# Substitutions in a minibinder against an Fe2OG dioxygenase domain

The target is an Fe2OG dioxygenase domain-containing protein from a marine metagenome, possibly just one domain of it. The binding site spans helices, strands and neighbouring loops.

Target sequence: MIDEETCQKFIEKFESNKDRLETINHIGGPQGENSISFNQLHLVQYDEWKPIQSGMIDLFQDVILRYKVDCSIRDKQWPSGCGFESVRIKRYLANDSDRFDPHVDVMNHDTARRFLSFFVYLNDVEVGGETKFLNLYKPGTYIPFTVTPKRGRLLVFPPLWPWYHAGLKPESGNKYLIQSYCHYA

Starting minibinder, 70 residues: MTEEEKEFLHRLGIVVIDADDDGTLYYPPRYARMSEEEKREYERKYRKLFKRRKKRKIKIKFGDMTLEIS

Here is the predicted structure of the unmutated complex.
């Protein structure tokens, strides 16, 4: 598990690399309802970040073992070969704009190999910033499940249409997370 | 999020693991609530996982420092 000191160091290193951040800002739909806004860093692109990418992939390989246990994945269900996409760190500013409106993680040919999404939240966000699953409800209700950003929390889920989800705007402070995808080789 | 909620999410293909959970990455919180028979079956089924956990630390080099995750 990732401790507080390590999460804090990843955030500090991210913020010292502002010249390497990609800005993603797309306003979609007639009312802006399909909008995406955040900053990200692809760790594989930079030599000083590559050891962090390798360490995170090693962690995710162990998390796969836990995923198979918790979700009762039979050996025949798991692909014989798989890999990981580039590890990213994402920042959503508490600016009333940064968010990721509802989507699935398999959208087209370029993303078609994905079969499992991995999030690691690097900090707490007390208000806003939840990952909301719009099609999955708490038992006996129509209240969608949400996952609150919590330092060191791992979240793992498949990338297909049952797991339609949004990253809600953080309100009480910035949201930082590490993300990757496991894909068929 | 409660352990009950996390366990419900497993049936939906969703896993949530907290740094301060009562369990570990390799021994989820529910393991502590198992009978001795259930624990033996768990370990038999996932023997490779337990061997790897006992011998492995994930090392991350960060500048001149090495950070370890266990």
């Amino acid at each position: 598990m990732i401790d507080e000191e390590t999460c804090q160091k990843f955030i500090e290193k991210f913020e010292s690399n502002k010249d390497r951040l990609e800005t993603i800002n797309h306003i979609g739909g007639p009312q802006g309802e399909n909008s995406i806004s955040f900053n990200q860093l692809h760790l594989v692109q930079y030599d000083e970040w590559k050891p962090i990418q390798s360490g995170m992939i090693d962690l995710f390989q162990d998390v796969i073992l836990r995923y198979k246990v918790d979700c009762s994945i039979r050996d025949k269900q798991w692909p014989s070969g798989c890999g990981f996409e580039s590890v990213r760190i994402k920042r959503y500013l508490a600016n009333d704009s940064d968010r990721f409106d509802p989507h699935v993680d398999v959208m087209n040919h370029d993303t078609a190999r994905r079969f499992l999404s991995f999030f690691v939240y690097l900090n707490d966000v007390e208000v806003g910033g939840e990952t909301k699953f719009l099609n999955l409800y708490k038992p006996g209700t129509y209240i969608p499940f949400t996952v609150t950003p919590k330092r060191g929390r791992l979240l793992v889920f498949p990338p297909l249409w049952p797991w339609y989800h949004a990253g809600l705007k953080p309100e009480s402070g910035n949201k930082y997370l590490i993300q990757s995808y496991c894909h068929y080789a | 999020m409660t352990e009950e909620e996390k366990e419900f999410l497993h049936r939906l293909g969703i896993v949530v693991i907290d740094a301060d959970d009562d369990g570990t990455l390799y021994y989820p919180p529910r393991y502590a609530r198992m009978s001795e028979e259930e624990k033996r079956e768990y370990e038999r089924k996932y023997r490779k996982l337990f061997k790897r956990r006992k011998k492995r630390k994930i090392k991350i080099k960060f500048g001149d420092m090495t950070l370890e995750i266990s």

All structures and binding effects here are computed and would need experiments to confirm them. Each variant is built from and compared with the incumbent, the best design so far. Substitutions are always in the binder.

## K61P

Binder K61, in strand 2, only grazes target P51. The K61P variant shows improved predicted binding and becomes the incumbent. The new proline rests against target P51, and its compact ring probably suits that nonpolar neighbour better than a flexible lysine does. Contacts also shift elsewhere: binder A19 gains a backbone hydrogen bond with target M1 and binder D21 a salt bridge with target R66, while the bridges to target K150 disappear.

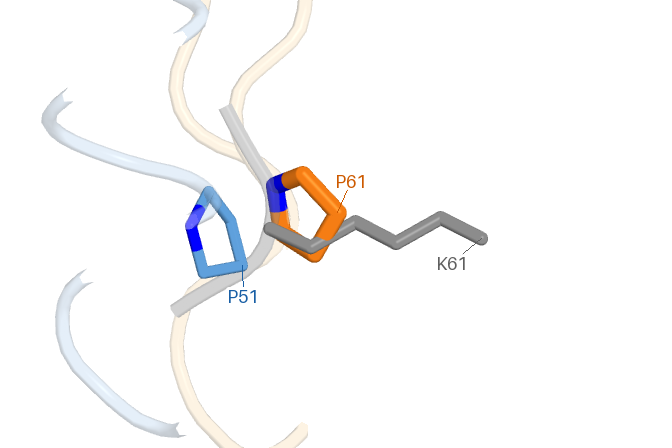
K61P beside target P51, with the old side chain gray, the new one orange and the target blue. Dashes in these pictures mark polar contacts in a single prediction; the description keeps to bonds found in a majority of the models.

## R53Q

Binder R53, in helix 3, lies near the like-charged target R66. In predicted binding, R53Q against the incumbent ends with the advantage to the incumbent. Glutamine just brushes target M1. Removing a repulsion might be expected to help, so the contacts do not explain this result.

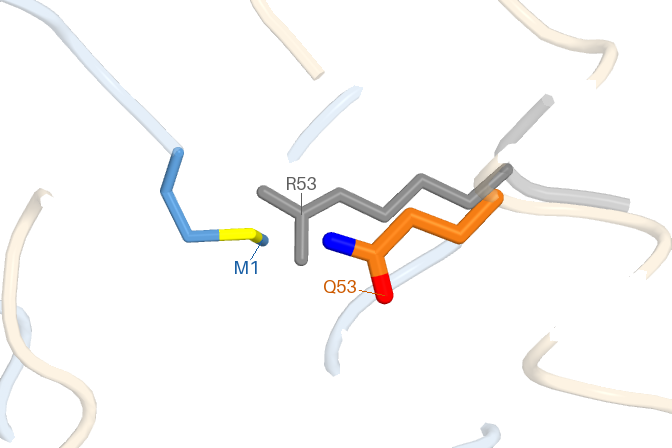
R53Q with target M1.

## D18T

Binder D18, in a loop, forms a salt bridge with target R153. With D18T, predicted binding goes down. Threonine hardly reaches target G152 and R153, and binder A19 loses its backbone bond to target M1. The charge pair probably helps anchor this loop.

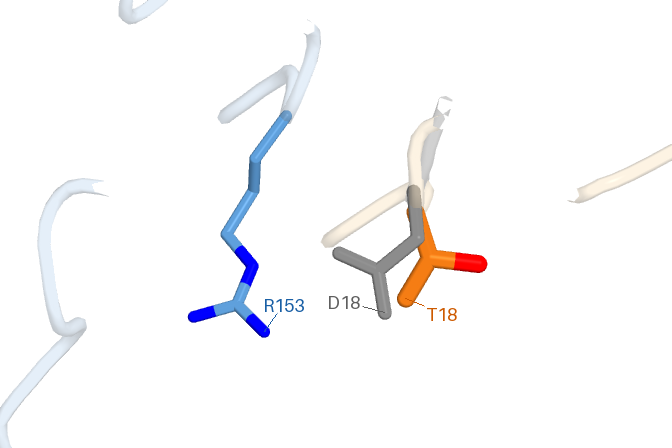
D18T with target R153.

## D21P, R52Y and R53Y

Binder loop residue D21 pairs with target R66. In helix 3, binder R52 bridges to target D62 and touches L65, while binder R53 sits near target R66. These substitutions are predicted to make a far looser binder. The tyrosine at 52 still touches both partners but trades the salt bridge for a hydrogen bond, and the other two new residues make no lasting contact. Losing two charge pairs is a plausible cause, though the effects cannot be separated.

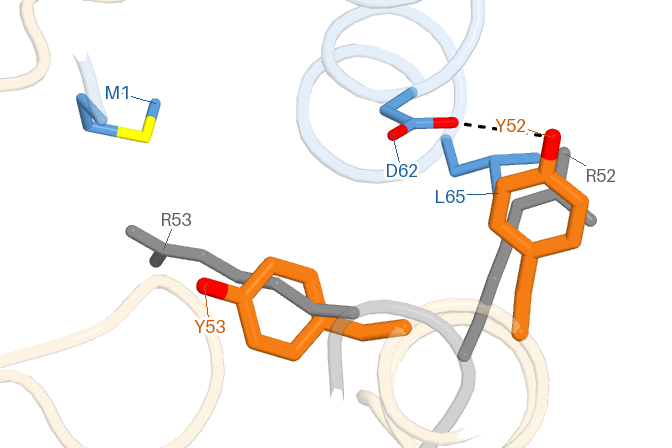
R52Y and R53Y with target M1, D62 and L65.

## Y46T

Binder Y46, in helix 3, hydrogen-bonds to target R66 and lies against V69. Following Y46T, the design is expected to bind far less tightly. Threonine merely skims target V69, and is probably too short to replace either the ring's packing or the hydroxyl's bond.

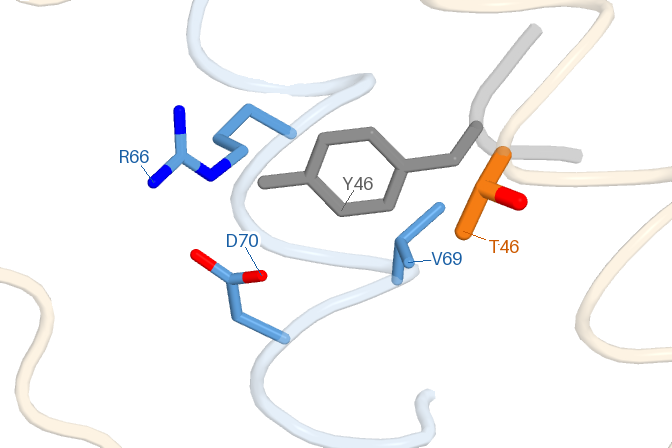
Y46T with target R66, V69 and D70.

## E5F, D18Q and D21W

Binder E5, in helix 1, touches target F145, while binder D18 and D21 pair with target R153 and R66. The variant shows greatly reduced predicted binding. Phenylalanine meets target P139 and F145, glutamine hydrogen-bonds to target R153, and tryptophan finds no stable partner. The two lost salt bridges may outweigh any added packing.

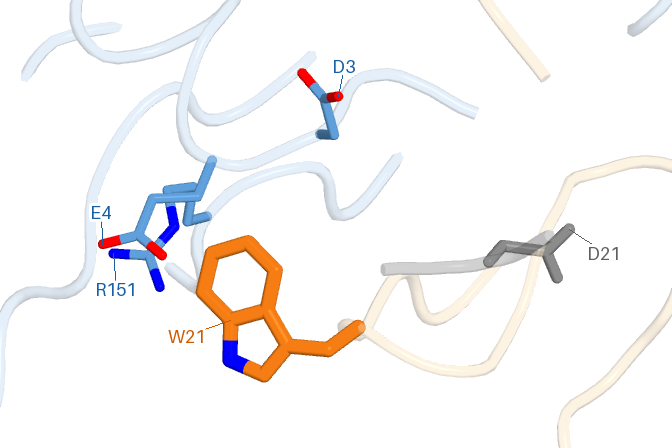
D21W with target D3, E4 and R151, the old binder overlaid on the new pose.

## V15H, A19S and R52K

Binder V15, in strand 1, touches target Y67 and pairs backbones with V156. Binder A19, in the following loop, contacts target M1 and G152, and binder R52 engages target D62 and L65. Predicted binding favors the incumbent over this variant. Histidine and serine preserve the old contacts, with histidine adding target D70 and C71, but lysine holds neither of arginine's partners. That loss may be responsible, although the bulkier histidine could also contribute.

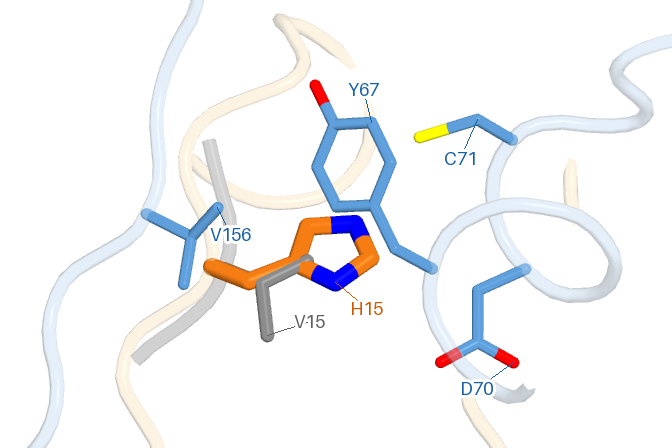
V15H with target Y67, D70, C71 and V156.

## Y26F

Binder Y26, in a loop, makes marginal contact with target D70. Modelled binding drops with Y26F. Phenylalanine settles against target L65, and binder R30 loses its hydrogen bond to the backbone of target V69. Removing the hydroxyl may let the loop shift unfavorably.

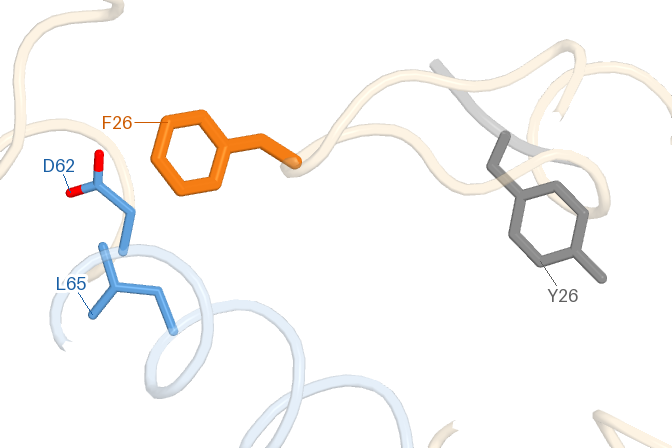
Y26F with target D62 and L65, the old binder overlaid on the new pose.

## L67I

Binder L67, in strand 3, lies against target K9 and F10. L67I is predicted to give a much looser binder. Isoleucine touches target T6 instead, and binder Y46 loses its bond to target R66. Since the two side chains are the same size, shape probably matters here.

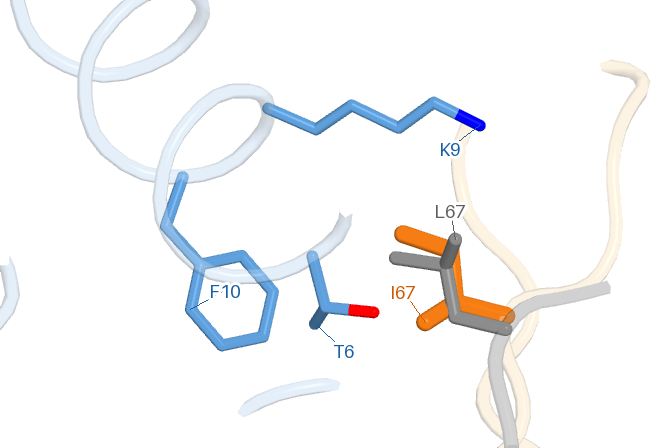
L67I with target T6, K9 and F10.

## D21E

Binder D21 forms a salt bridge with target R66. After D21E, the design is expected to bind less tightly. The bridge survives and binder T24 and L25 gain contacts, but hydrogen bonds to the backbones of target M1 and V69 disappear. Accommodating the longer side chain may displace the loop.

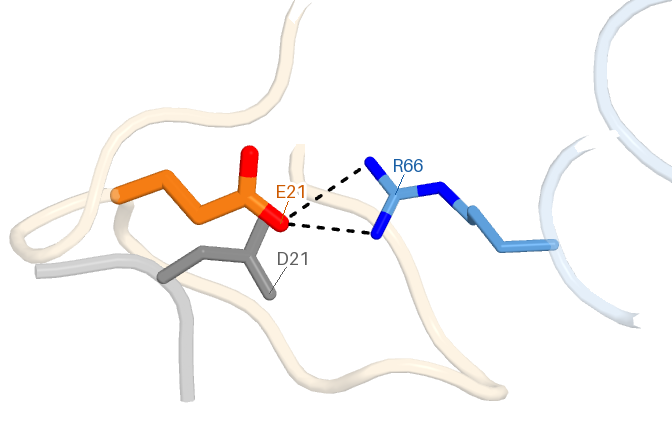
D21E with target R66.

## R30Q

Binder R30, in helix 2, hydrogen-bonds to the backbone of target V69 and D70. The R30Q variant shows sharply reduced computed binding. Glutamine only grazes target S72, and binder helix 3 loses contacts with target R66 and V69. Arginine's long reach to the backbone carbonyls probably helps seat this whole region.

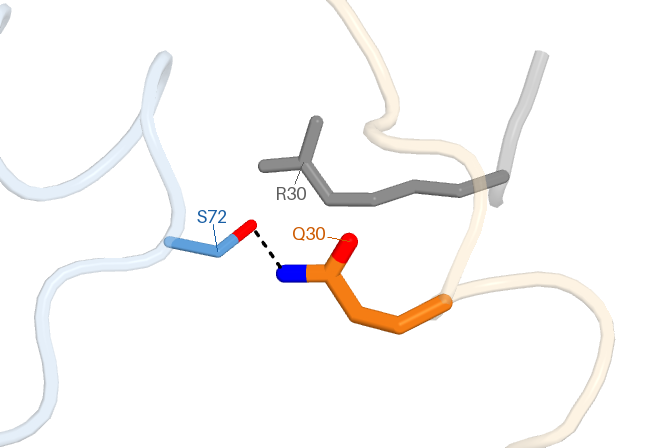
R30Q with target S72, the old binder overlaid on the new pose.

## K45Q, K48E and M65E

In helix 3, binder K45 touches target V69, while binder K48 has no consistent partner. Binder M65, in strand 3, rests on target K9. The advantage in predicted binding goes to the variant, which becomes the incumbent, adding all three substitutions to K61P. Glutamine retains the V69 contact, position 48 stays unengaged, and binder E65 forms a salt bridge with target K9. Binder H10 and Y46 also gain hydrogen bonds to target D70. The new charge pair is a plausible contributor, but no variant isolates it.

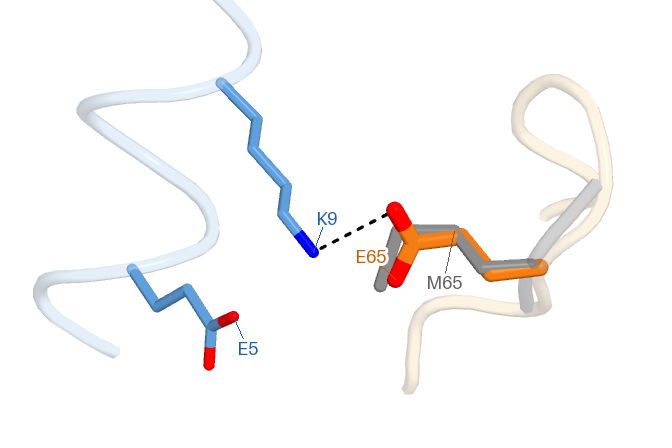
M65E with target E5 and K9.

## D21N

Binder D21 still pairs with target R66. With D21N, predicted binding falls. Asparagine is similar in size but offers that arginine only a neutral hydrogen bond, suggesting that charge matters here as well as length.

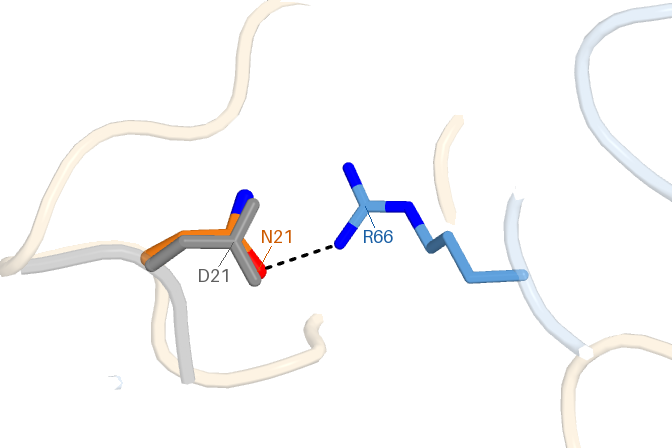
D21N with target R66.

## L9Q

Binder L9, in helix 1, leans on target F145. L9Q is predicted to make the binder neither tighter nor looser, and the incumbent stays. Glutamine touches the same ring, so this contact apparently tolerates a polar side chain.

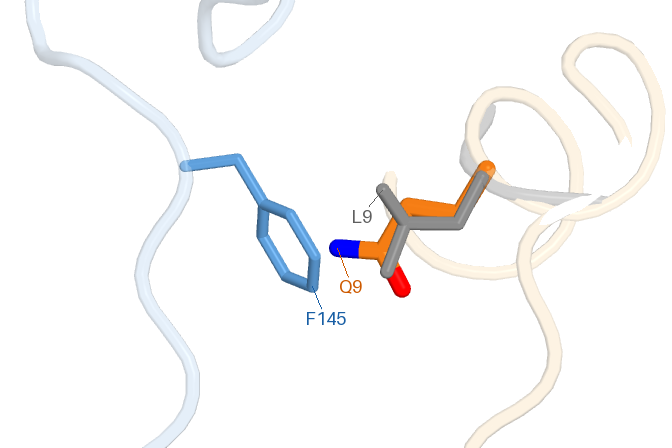
L9Q with target F145.

## D21A, R52V and L67S

Binder D21 pairs with target R66, binder R52 engages target D62 and L65, and binder L67 touches target F10. Following these substitutions, the design is expected to bind far less tightly. Alanine only brushes target M1, valine keeps just target L65, and serine hydrogen-bonds to target T6. Giving up both residues' salt bridges along with leucine's nonpolar contact probably accounts for the drop, in unknown shares.

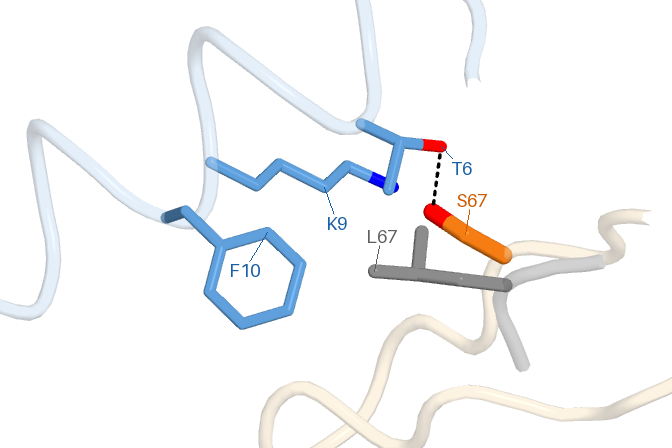
L67S with target T6, K9 and F10.

## D18F, R56Y and I58F

Binder loop residues D18 and R56 bridge to target R153 and D62, respectively. Binder I58, in strand 2, covers target G55, D58 and L59. The variant shows much weaker predicted binding. Binder F18 lies against target R153, the tyrosine has no steady partner, and binder F58 exchanges target G55 for D62. Aromatic packing seemingly cannot replace the two charge pairs, though extra bulk at 58 may also hurt.

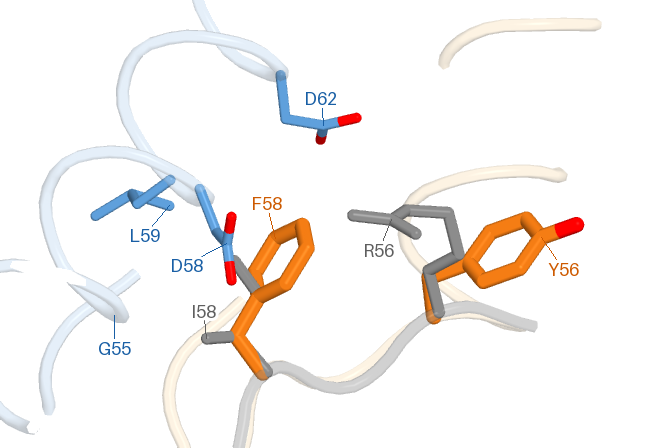
I58F and R56Y with target G55, D58, L59 and D62.

## The final design

The best design carries K45Q, K48E, K61P and M65E. It is predicted to bind far better than the start, and its interface is modelled with confidence.

Final sequence: MTEEEKEFLHRLGIVVIDADDDGTLYYPPRYARMSEEEKREYERQYRELFKRRKKRKIKIPFGDETLEIS

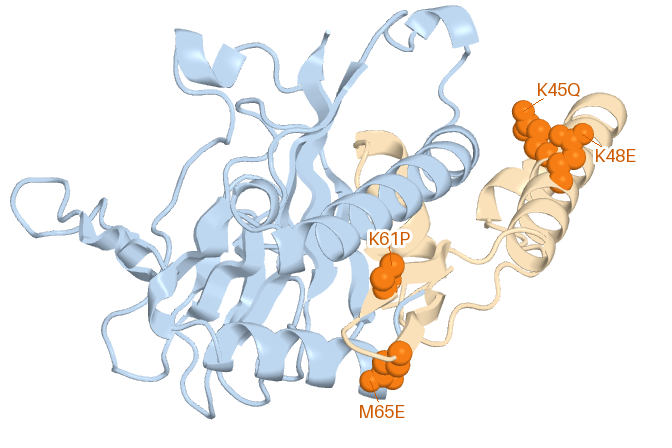
The final complex, with the target pale blue, the binder pale orange and side chains that differ from the start as orange spheres.

## What this target wants from a binder

The predictions favor a close polar fit along the target helix from D62 to D70. Single substitutions support a long hydrogen-bond donor at binder R30, tyrosines at 46 and 26, arginine at 53, and a short acid at 21 facing target R66. They also favor an acid at binder 18 facing target R153. Arginines at binder 52 and 56, opposite target D62, and glutamate at 65, opposite target K9, have support only from combined substitutions.

For nonpolar contacts, the models prefer proline at binder 61 against target P51 and leucine at binder 67 near target F10, while binder position 9 tolerates glutamine. Binder V15 and I17 pair backbones with target V156 and L154 in both the starting and final designs.

The predictions argue against trading salt bridges for aromatic bulk, shortening binder R30 or Y46, and assuming that conservative changes such as D21E, Y26F and L67I are harmless.